# Side-chain changes in a minibinder against a DUF1878 protein

The target is a DUF1878 family protein from Halobacillus.

Target sequence: MEREDSYKDLHFQVHLLLNVKEMKHYPFTQMVIKHGLTEAEYLETIRLFEELEHTYEQDQEDGLIDHSPLLIHFAGMLCYKMPVEATIMAMYEENIHPSLTDRLLKLIRI

Starting binder sequence: SEILEKGKEFIKKLAKNDPIALIRFLDVIVEGEVFLEEILDIIKNFATPEELEELKDVYEFIEEARDFMKELLPEAKKKFRKIAKKLRQ

Computed backbone of the complex, before any changes:
């Protein structure tokens, strides 16, 4: 009984926080909350970003021009709860791996 | 179900022909699933017992649509991983 009311209160309190002016600067964080990622799913997502950033840097050092495999890999491994293009845009806007996300956005939008 | 199998066939065809379009299609599915969850939550939390019984068939239809979307997502993720492996060759 009281646990159910506490959960409802917490959900309401999270919604209030999402509407605070400063959250507009954290579109990726808002998306994680909106799409209901668990902590494990969030950490896996962060690890995917880091893995792809390393791959991107290595591919650039190797002179690779076609980065389509990175986008497809990201699309395949990204948590199923997260939309691919919107996530990349949110990452870019939140300044998370901006070089990688800029490249990936250009691949989707061309 | 027949609809689910047709959905899986559409994903296979799209993955072969236009992976970028498949990304966009799946993003619509992901956002649609979230939207349907919100509708279900609103009905559950705000409908009276009489309204909930009256809406039962609609509620179940929306649940089935949400579940359909959830089942398509793993199939598409599998296809993207296959494509990524091919591009490394």
């Amino acid at each position: 009984m009281e646990r159910e009311d506490s959960y409802k209160d917490l959900h309401f309190q999270v919604h209030l926080l999402l509407n605070v002016k400063e959250m507009k600067h954290y579109p990726f964080t808002q998306m994680v909350i909106k799409h209901g990622l668990t902590e494990a799913e969030y950490l896996e997502t962060i690890r995917l970003f880091e893995e792809l950033e390393h791959t991107y840097e290595q591919d650039q050092e190797d002179g690779l021009i076609d980065h389509s495999p990175l986008l497809i890999h990201f699309a395949g491994m990204l948590c199923y709860k997260m939309p691919v293009e919107a996530t990349i845009m949110a990452m870019y806007e939140e300044n998370i791996h901006p070089s990688l996300t800029d490249r990936l956005l250009k691949l989707i939008r061309i | 179900s027949e609809i689910l199998e047709k959905g899986k066939e559409f994903i296979k065809k799209l993955a072969k022909n236009d992976p970028i379009a498949l990304i966009r299609f799946l993003d619509v599915i992901v956002e649609g699933e979230v939207f349907l969850e919100e509708i279900l939550d609103i009905i559950k939390n705000f409908a009276t017992p009489e309204e909930l019984e009256e809406l039962k068939d609609v509620y179940e239809f929306i649940e089935e649509a949400r579940d359909f979307m959830k089942e398509l997502l793993p199939e598409a993720k599998k296809k993207f991983r296959k494509i990524a492996k091919k591009l490394r060759q």

Every structure and binding outcome here is computed rather than measured.

## Candidate 1

Q: Consider V34Q with N45F in the starting binder, our first reference. Does the pair raise, lower, or preserve predicted binding?

A: It raises it. On binder helix 2, V34 rests against target H35, whereas Q34 only grazes target K34 and H35. Neither N45 nor F45 keeps a contact with the target. Elsewhere, binder R88 gains a salt bridge to target D59, which may help, but the local contacts do not explain the gain. Both changes enter the reference.

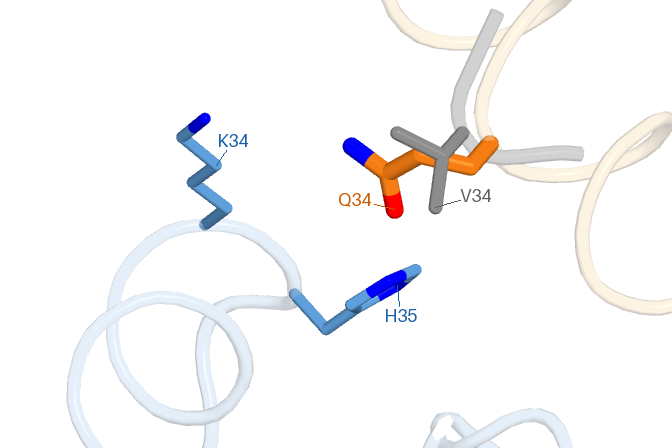
V34Q beside target K34 and H35, with the old side chain in gray, the new one in orange and target residues in blue. The close-ups each come from a single predicted structure, whose polar contacts are dashed; a bond that most other predictions lack is treated as absent in the text.

## Candidate 2

Q: Is the variant with V30A and E31K predicted to be a stronger binder?

A: No, it is predicted to be far weaker, and it cannot be placed reliably on the target. In the reference, V30 on helix 2 sits against target M82 and P83, while binder E31 brushes target H35 and P83. Alanine would shrink a hydrophobic contact and lysine reverses a charge, so either could be responsible. The reference stands.

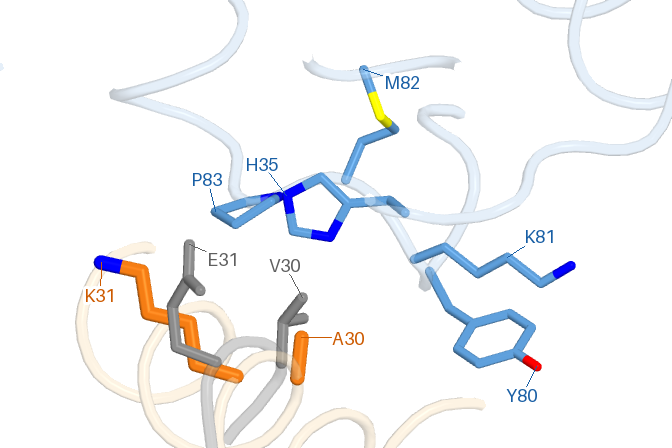
V30A and E31K near target H35, M82 and P83.

## Candidate 3

Q: Is any binding penalty expected from K77F with R88F?

A: Yes, a penalty is expected. K77 on binder helix 3 hydrogen-bonds to the backbone of target A75 and L78 and lies against G76 and Y80. F77 keeps only the Y80 contact. Binder F88 meets target P69, L70 and H73 but gives up the salt bridge to D59. The new packing apparently fails to repay the lost polar interactions, and neither change is kept.

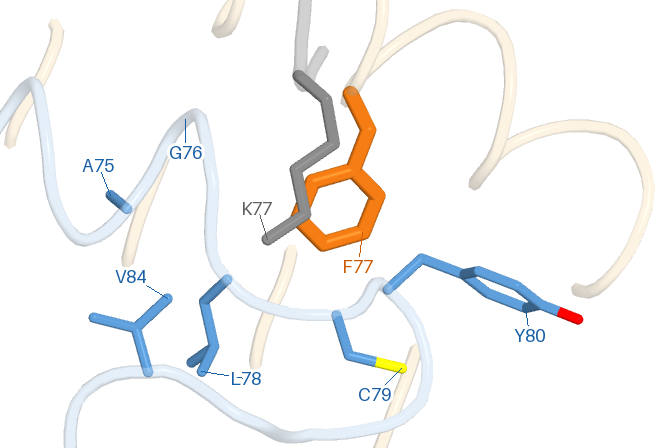
K77F among target A75, G76, L78 and Y80.

## Candidate 4

Q: Going by predicted binding, is E38Q something I'd regret ordering?

A: Not really; predicted binding is about the same. Position 38 on helix 2 has no lasting target contact as either residue, which probably makes its charge unimportant. Binder Q34 picks up a hydrogen bond to the backbone of target K81, without evident benefit. The reference keeps E38.

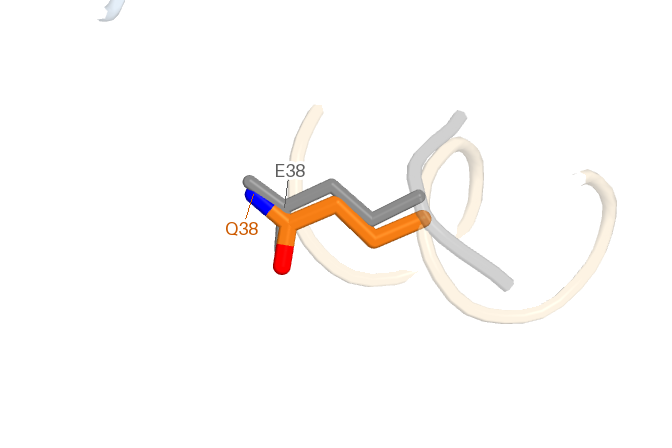
E38Q, with no target residue close enough to draw.

## Candidate 5

Q: Which direction does modelled binding move with P74E?

A: Upward. Neither residue at this helix 3 position holds a target contact, but binder R24 gains a salt bridge to target E85, and binder K70 settles against target Y80. Proline lacks the backbone NH that helices use for hydrogen bonding, so replacing it may let the helix sit better. P74E joins the reference.

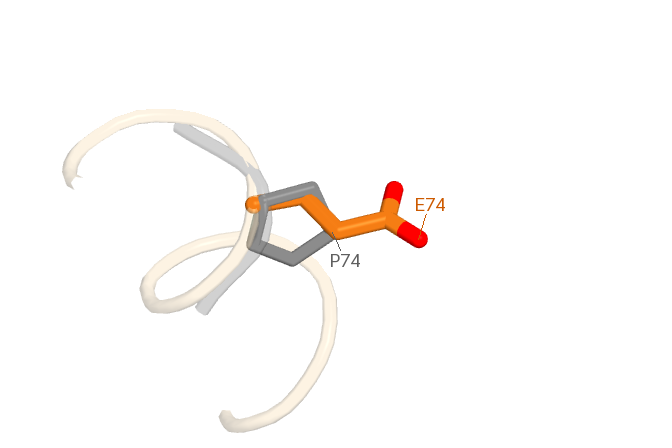
P74E, with no target residue within drawing range.

## Candidate 6

Q: Do L73K and R81M make the modelled binder–target association less stable?

A: Yes, it is predicted to be less stable. On helix 3, L73 only skims target Y80, while K73 lies against it and hydrogen-bonds to its backbone. Binder M81 still touches target G76 and M77 but cannot donate arginine's hydrogen bond to the G76 backbone.

Binder P19, R24 and V30 also lose their respective contacts with target I72, E85 and K81. These losses plausibly outweigh the new bond, and the pair is dropped.

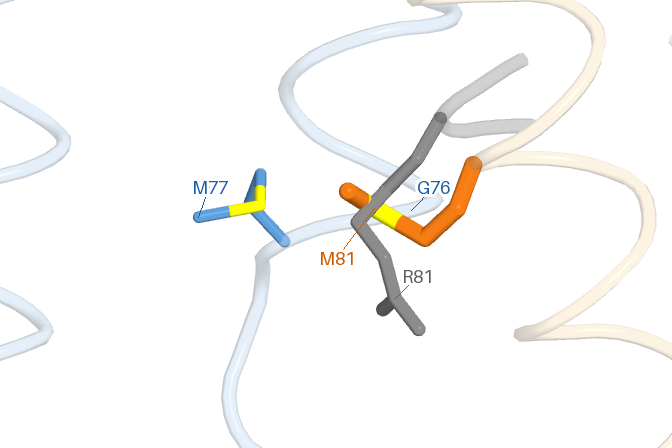
R81M beside target G76 and M77.

## Candidate 7

Q: Consider D27I with F80Y. Is binding expected to rise, fall, or hold?

A: It is expected to fall sharply, and no dependable bound structure emerges. In the reference, D27 on helix 2 nestles against target P83 and V84 and hydrogen-bonds to the backbone of V84 and E85. Isoleucine's side chain cannot make those bonds. On helix 3, F80 covers target I72, A75 and G76, where an added hydroxyl may be hard to bury. Either change could do the damage, and both are discarded.

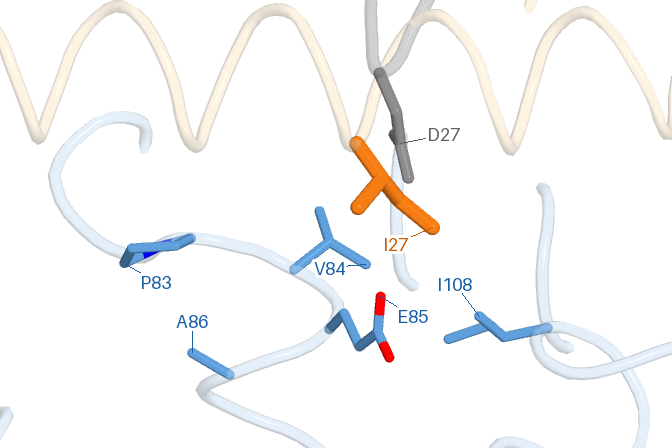
D27I near target P83, V84 and E85.

## Candidate 8

Q: Does combining I20L and D27F give a stronger predicted binder?

A: No, a much weaker one, whose position on the target is uncertain. I20 on helix 2 touches target I108 in the reference, and leucine keeps its hydrophobic character in a different shape. F27 replaces a small hydrogen-bond acceptor with a bulky ring. That looks the likelier cause, though the pairing leaves it unproven. The reference is unchanged.

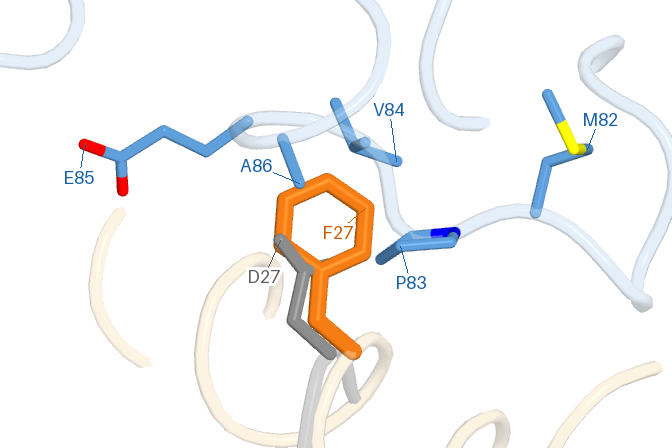
D27F laid onto the reference's pose, near target P83, V84 and E85.

## Candidate 9

Q: Any computed binding penalty from I23W with R88H?

A: Yes, a large one, with no trustworthy complex to inspect. I23 on helix 2 fits among target L71, A75 and V84, a hydrophobic patch that may lack room for tryptophan. Binder H88, shorter than arginine and mostly neutral, is unlikely to preserve the salt bridge to target D59. Neither change carries forward.

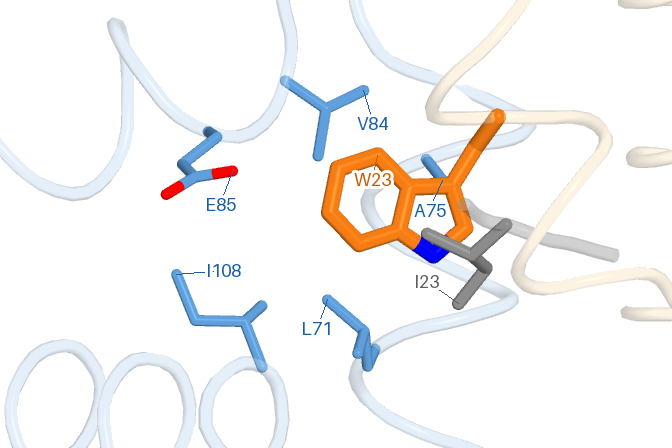
I23W among target L71, A75, V84 and I108.

## Candidate 10

Q: Would I regret ordering E33Y with F80L, as far as predicted binding goes?

A: No, predicted binding improves greatly. E33 on helix 2 has no stable partner on the target, whereas Y33 lies against target Y80, pairing aromatic side chains. Binder L80 keeps phenylalanine's contacts with target I72 and A75 but leaves G76.

Binder I20 now reaches target L71, and binder I23 adds target I72 and I108, so the smaller leucine may let helix 2 seat more closely. The links from binder R24 to target E85 and binder V30 to target K81 disappear, suggesting that neither is essential. The two changes share the credit and enter the reference together.

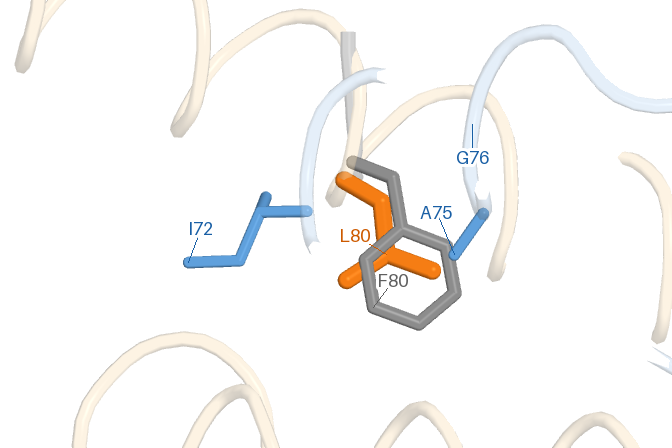
F80L beside target I72, A75 and G76.

## Candidate 11

Q: Which way does computed binding move with R24K?

A: It stays essentially flat. R24 on helix 2 hydrogen-bonds to the backbone of target I108 and I110. K24 keeps the I108 bond and leans on that residue, while binder I23 loses touch with it. Another long, positive donor seems to serve about as well. R24 stays in the reference.

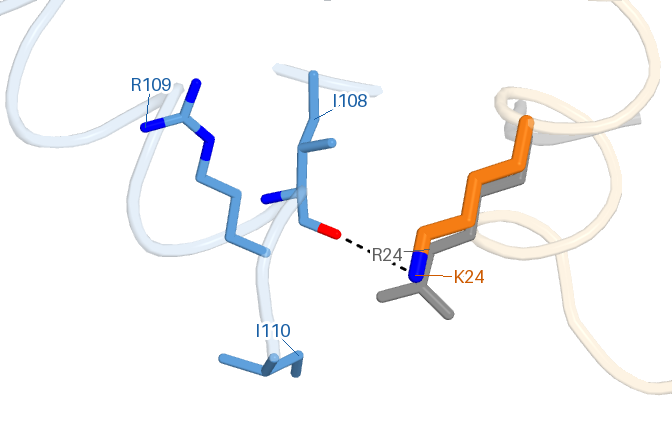
R24K near target I108, R109 and I110.

## Candidate 12

Q: Does L73G make the predicted association less stable?

A: No, predicted stability is about the same. Glycine removes this helix 3 position's contact with target Y80. Binder I20 also parts from target L71, and binder R24 from target I110. Binder Y33, K70 and K77 still meet target Y80, which may make the leucine dispensable. The reference retains L73.

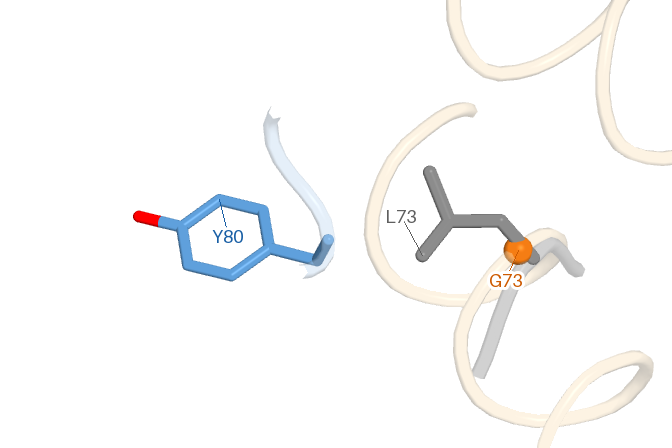
L73G beside target Y80.

## Candidate 13

Q: Consider Q34Y. Does it raise, lower, or preserve modelled binding?

A: It lowers it. In the current reference, Q34 touches and hydrogen-bonds to target H35 and also bonds to the backbone of target K81. Y34 rests on target K34 and H35 and bonds to the K34 backbone instead. Binder I23 loses target I108, and binder E31 loses target P83. Glutamine's flexible amide appears better suited to bridging this polar site, and it stays.

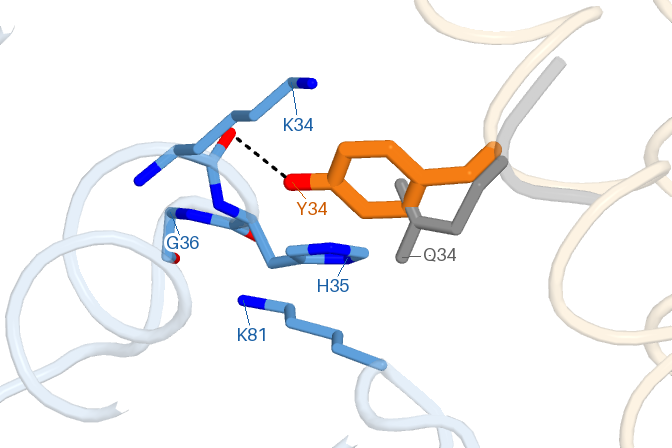
Q34Y near target K34, H35 and K81.

## Candidate 14

Q: Do D27T and Y33W carry any predicted binding penalty?

A: Yes, a heavy one. Binder W33 still contacts target Y80, but T27 only grazes target P83, V84 and E85, and its backbone hydrogen bonds are gone. Threonine removes a like-charge approach to target E85, yet those bonds seem to matter more. The contacts point to position 27, although a cost from tryptophan cannot be excluded. Both changes are set aside.

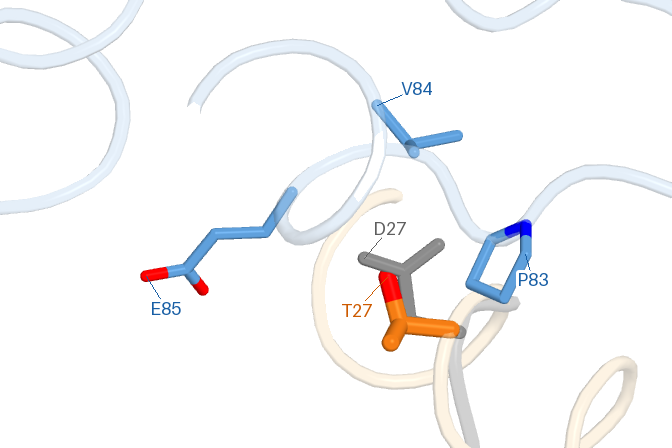
D27T beside target P83, V84 and E85.

## Candidate 15

Q: Judging by computed binding, would I regret ordering L26D with L80N?

A: Probably; computed binding gets worse. L26 on helix 2 lightly touches target A75 and V84, while D26 holds no contact. Binder N80 keeps target I72 but loses A75. Binder I23, R24 and E31 also let go of target I108, I110 and P83, respectively. Polar groups probably suit these hydrophobic surroundings poorly, and the reference keeps both leucines.

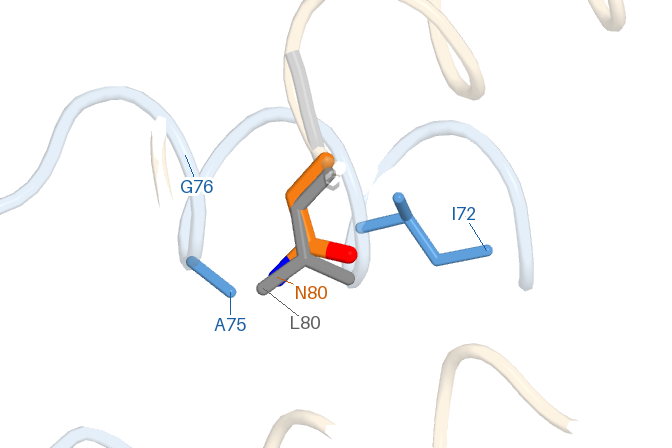
L80N near target I72, A75 and G76.

## Candidate 16

Q: Which direction does predicted binding take with Y33N and L80V?

A: Steeply downward. Binder N33 loses tyrosine's contact with target Y80. Binder V80 touches target I72, A75 and G76, and binder L87 gains target I72, but binder P19, I20 and I23 lose target I72, L71 and I108, respectively. Both the missing ring and repacking around the shorter valine may contribute. Neither change is adopted.

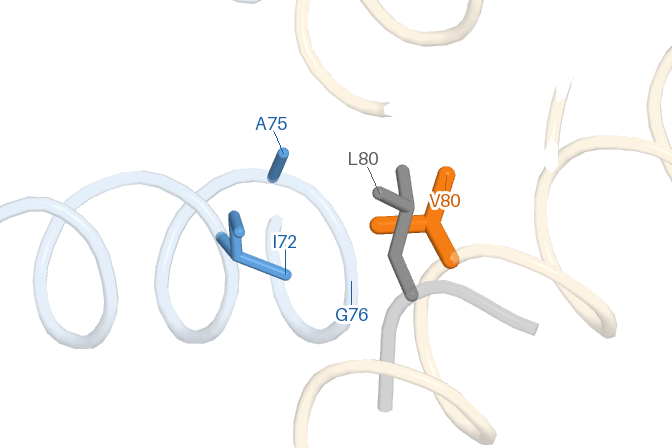
L80V beside target I72, A75 and G76.

## What this target wants from a binder

The best design is candidate 10, which carries E33Y, V34Q, N45F, P74E and F80L. It is predicted to bind far better than the starting binder, and its interface is modelled with confidence.

Final sequence: SEILEKGKEFIKKLAKNDPIALIRFLDVIVEGYQFLEEILDIIKFFATPEELEELKDVYEFIEEARDFMKELLEEAKKKLRKIAKKLRQ

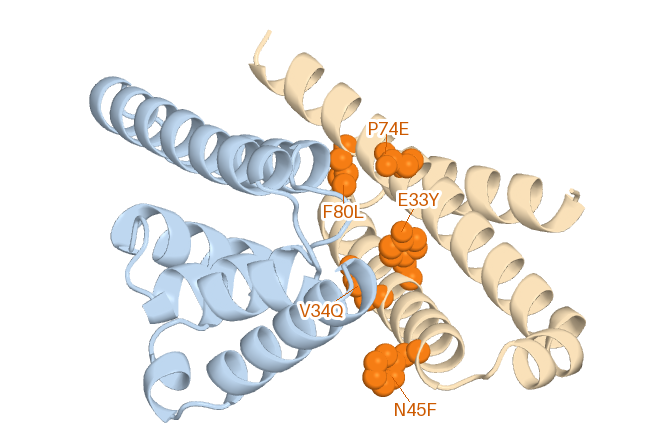
The whole final complex, with the target in pale blue, the binder in pale orange and side chains that differ from the start as orange spheres.

The predictions favor a hydrophobic center of medium-sized aliphatic side chains. Binder I20, I23 and L80 together cover target L71, I72, A75, V84 and I108, while binder V30 meets target M82 and P83. Alongside, they favor tyrosine at binder position 33 against target Y80.

Around that center, they favor polar side chains that engage the target's backbone. Binder D27 bonds to target V84 and E85, and every candidate replacing it fares far worse. Binder Q34 bridges target H35 and K81, while binder K77 and R81 bond to the backbone around target A75 to L78. Binder R88 adds a salt bridge to target D59. Most of these preferences are inferred from paired changes, whereas single changes show tolerance for lysine at 24, glutamine at 38 and glycine at 73.

In the binder, the predictions argue against proline at 74 and tyrosine at 34. More tentatively, they favor avoiding extra bulk at 23, polar residues at 26 or 80, a small side chain at 30 or 33, and any change that sacrifices the polar bonds of 27, 77, 81 or 88.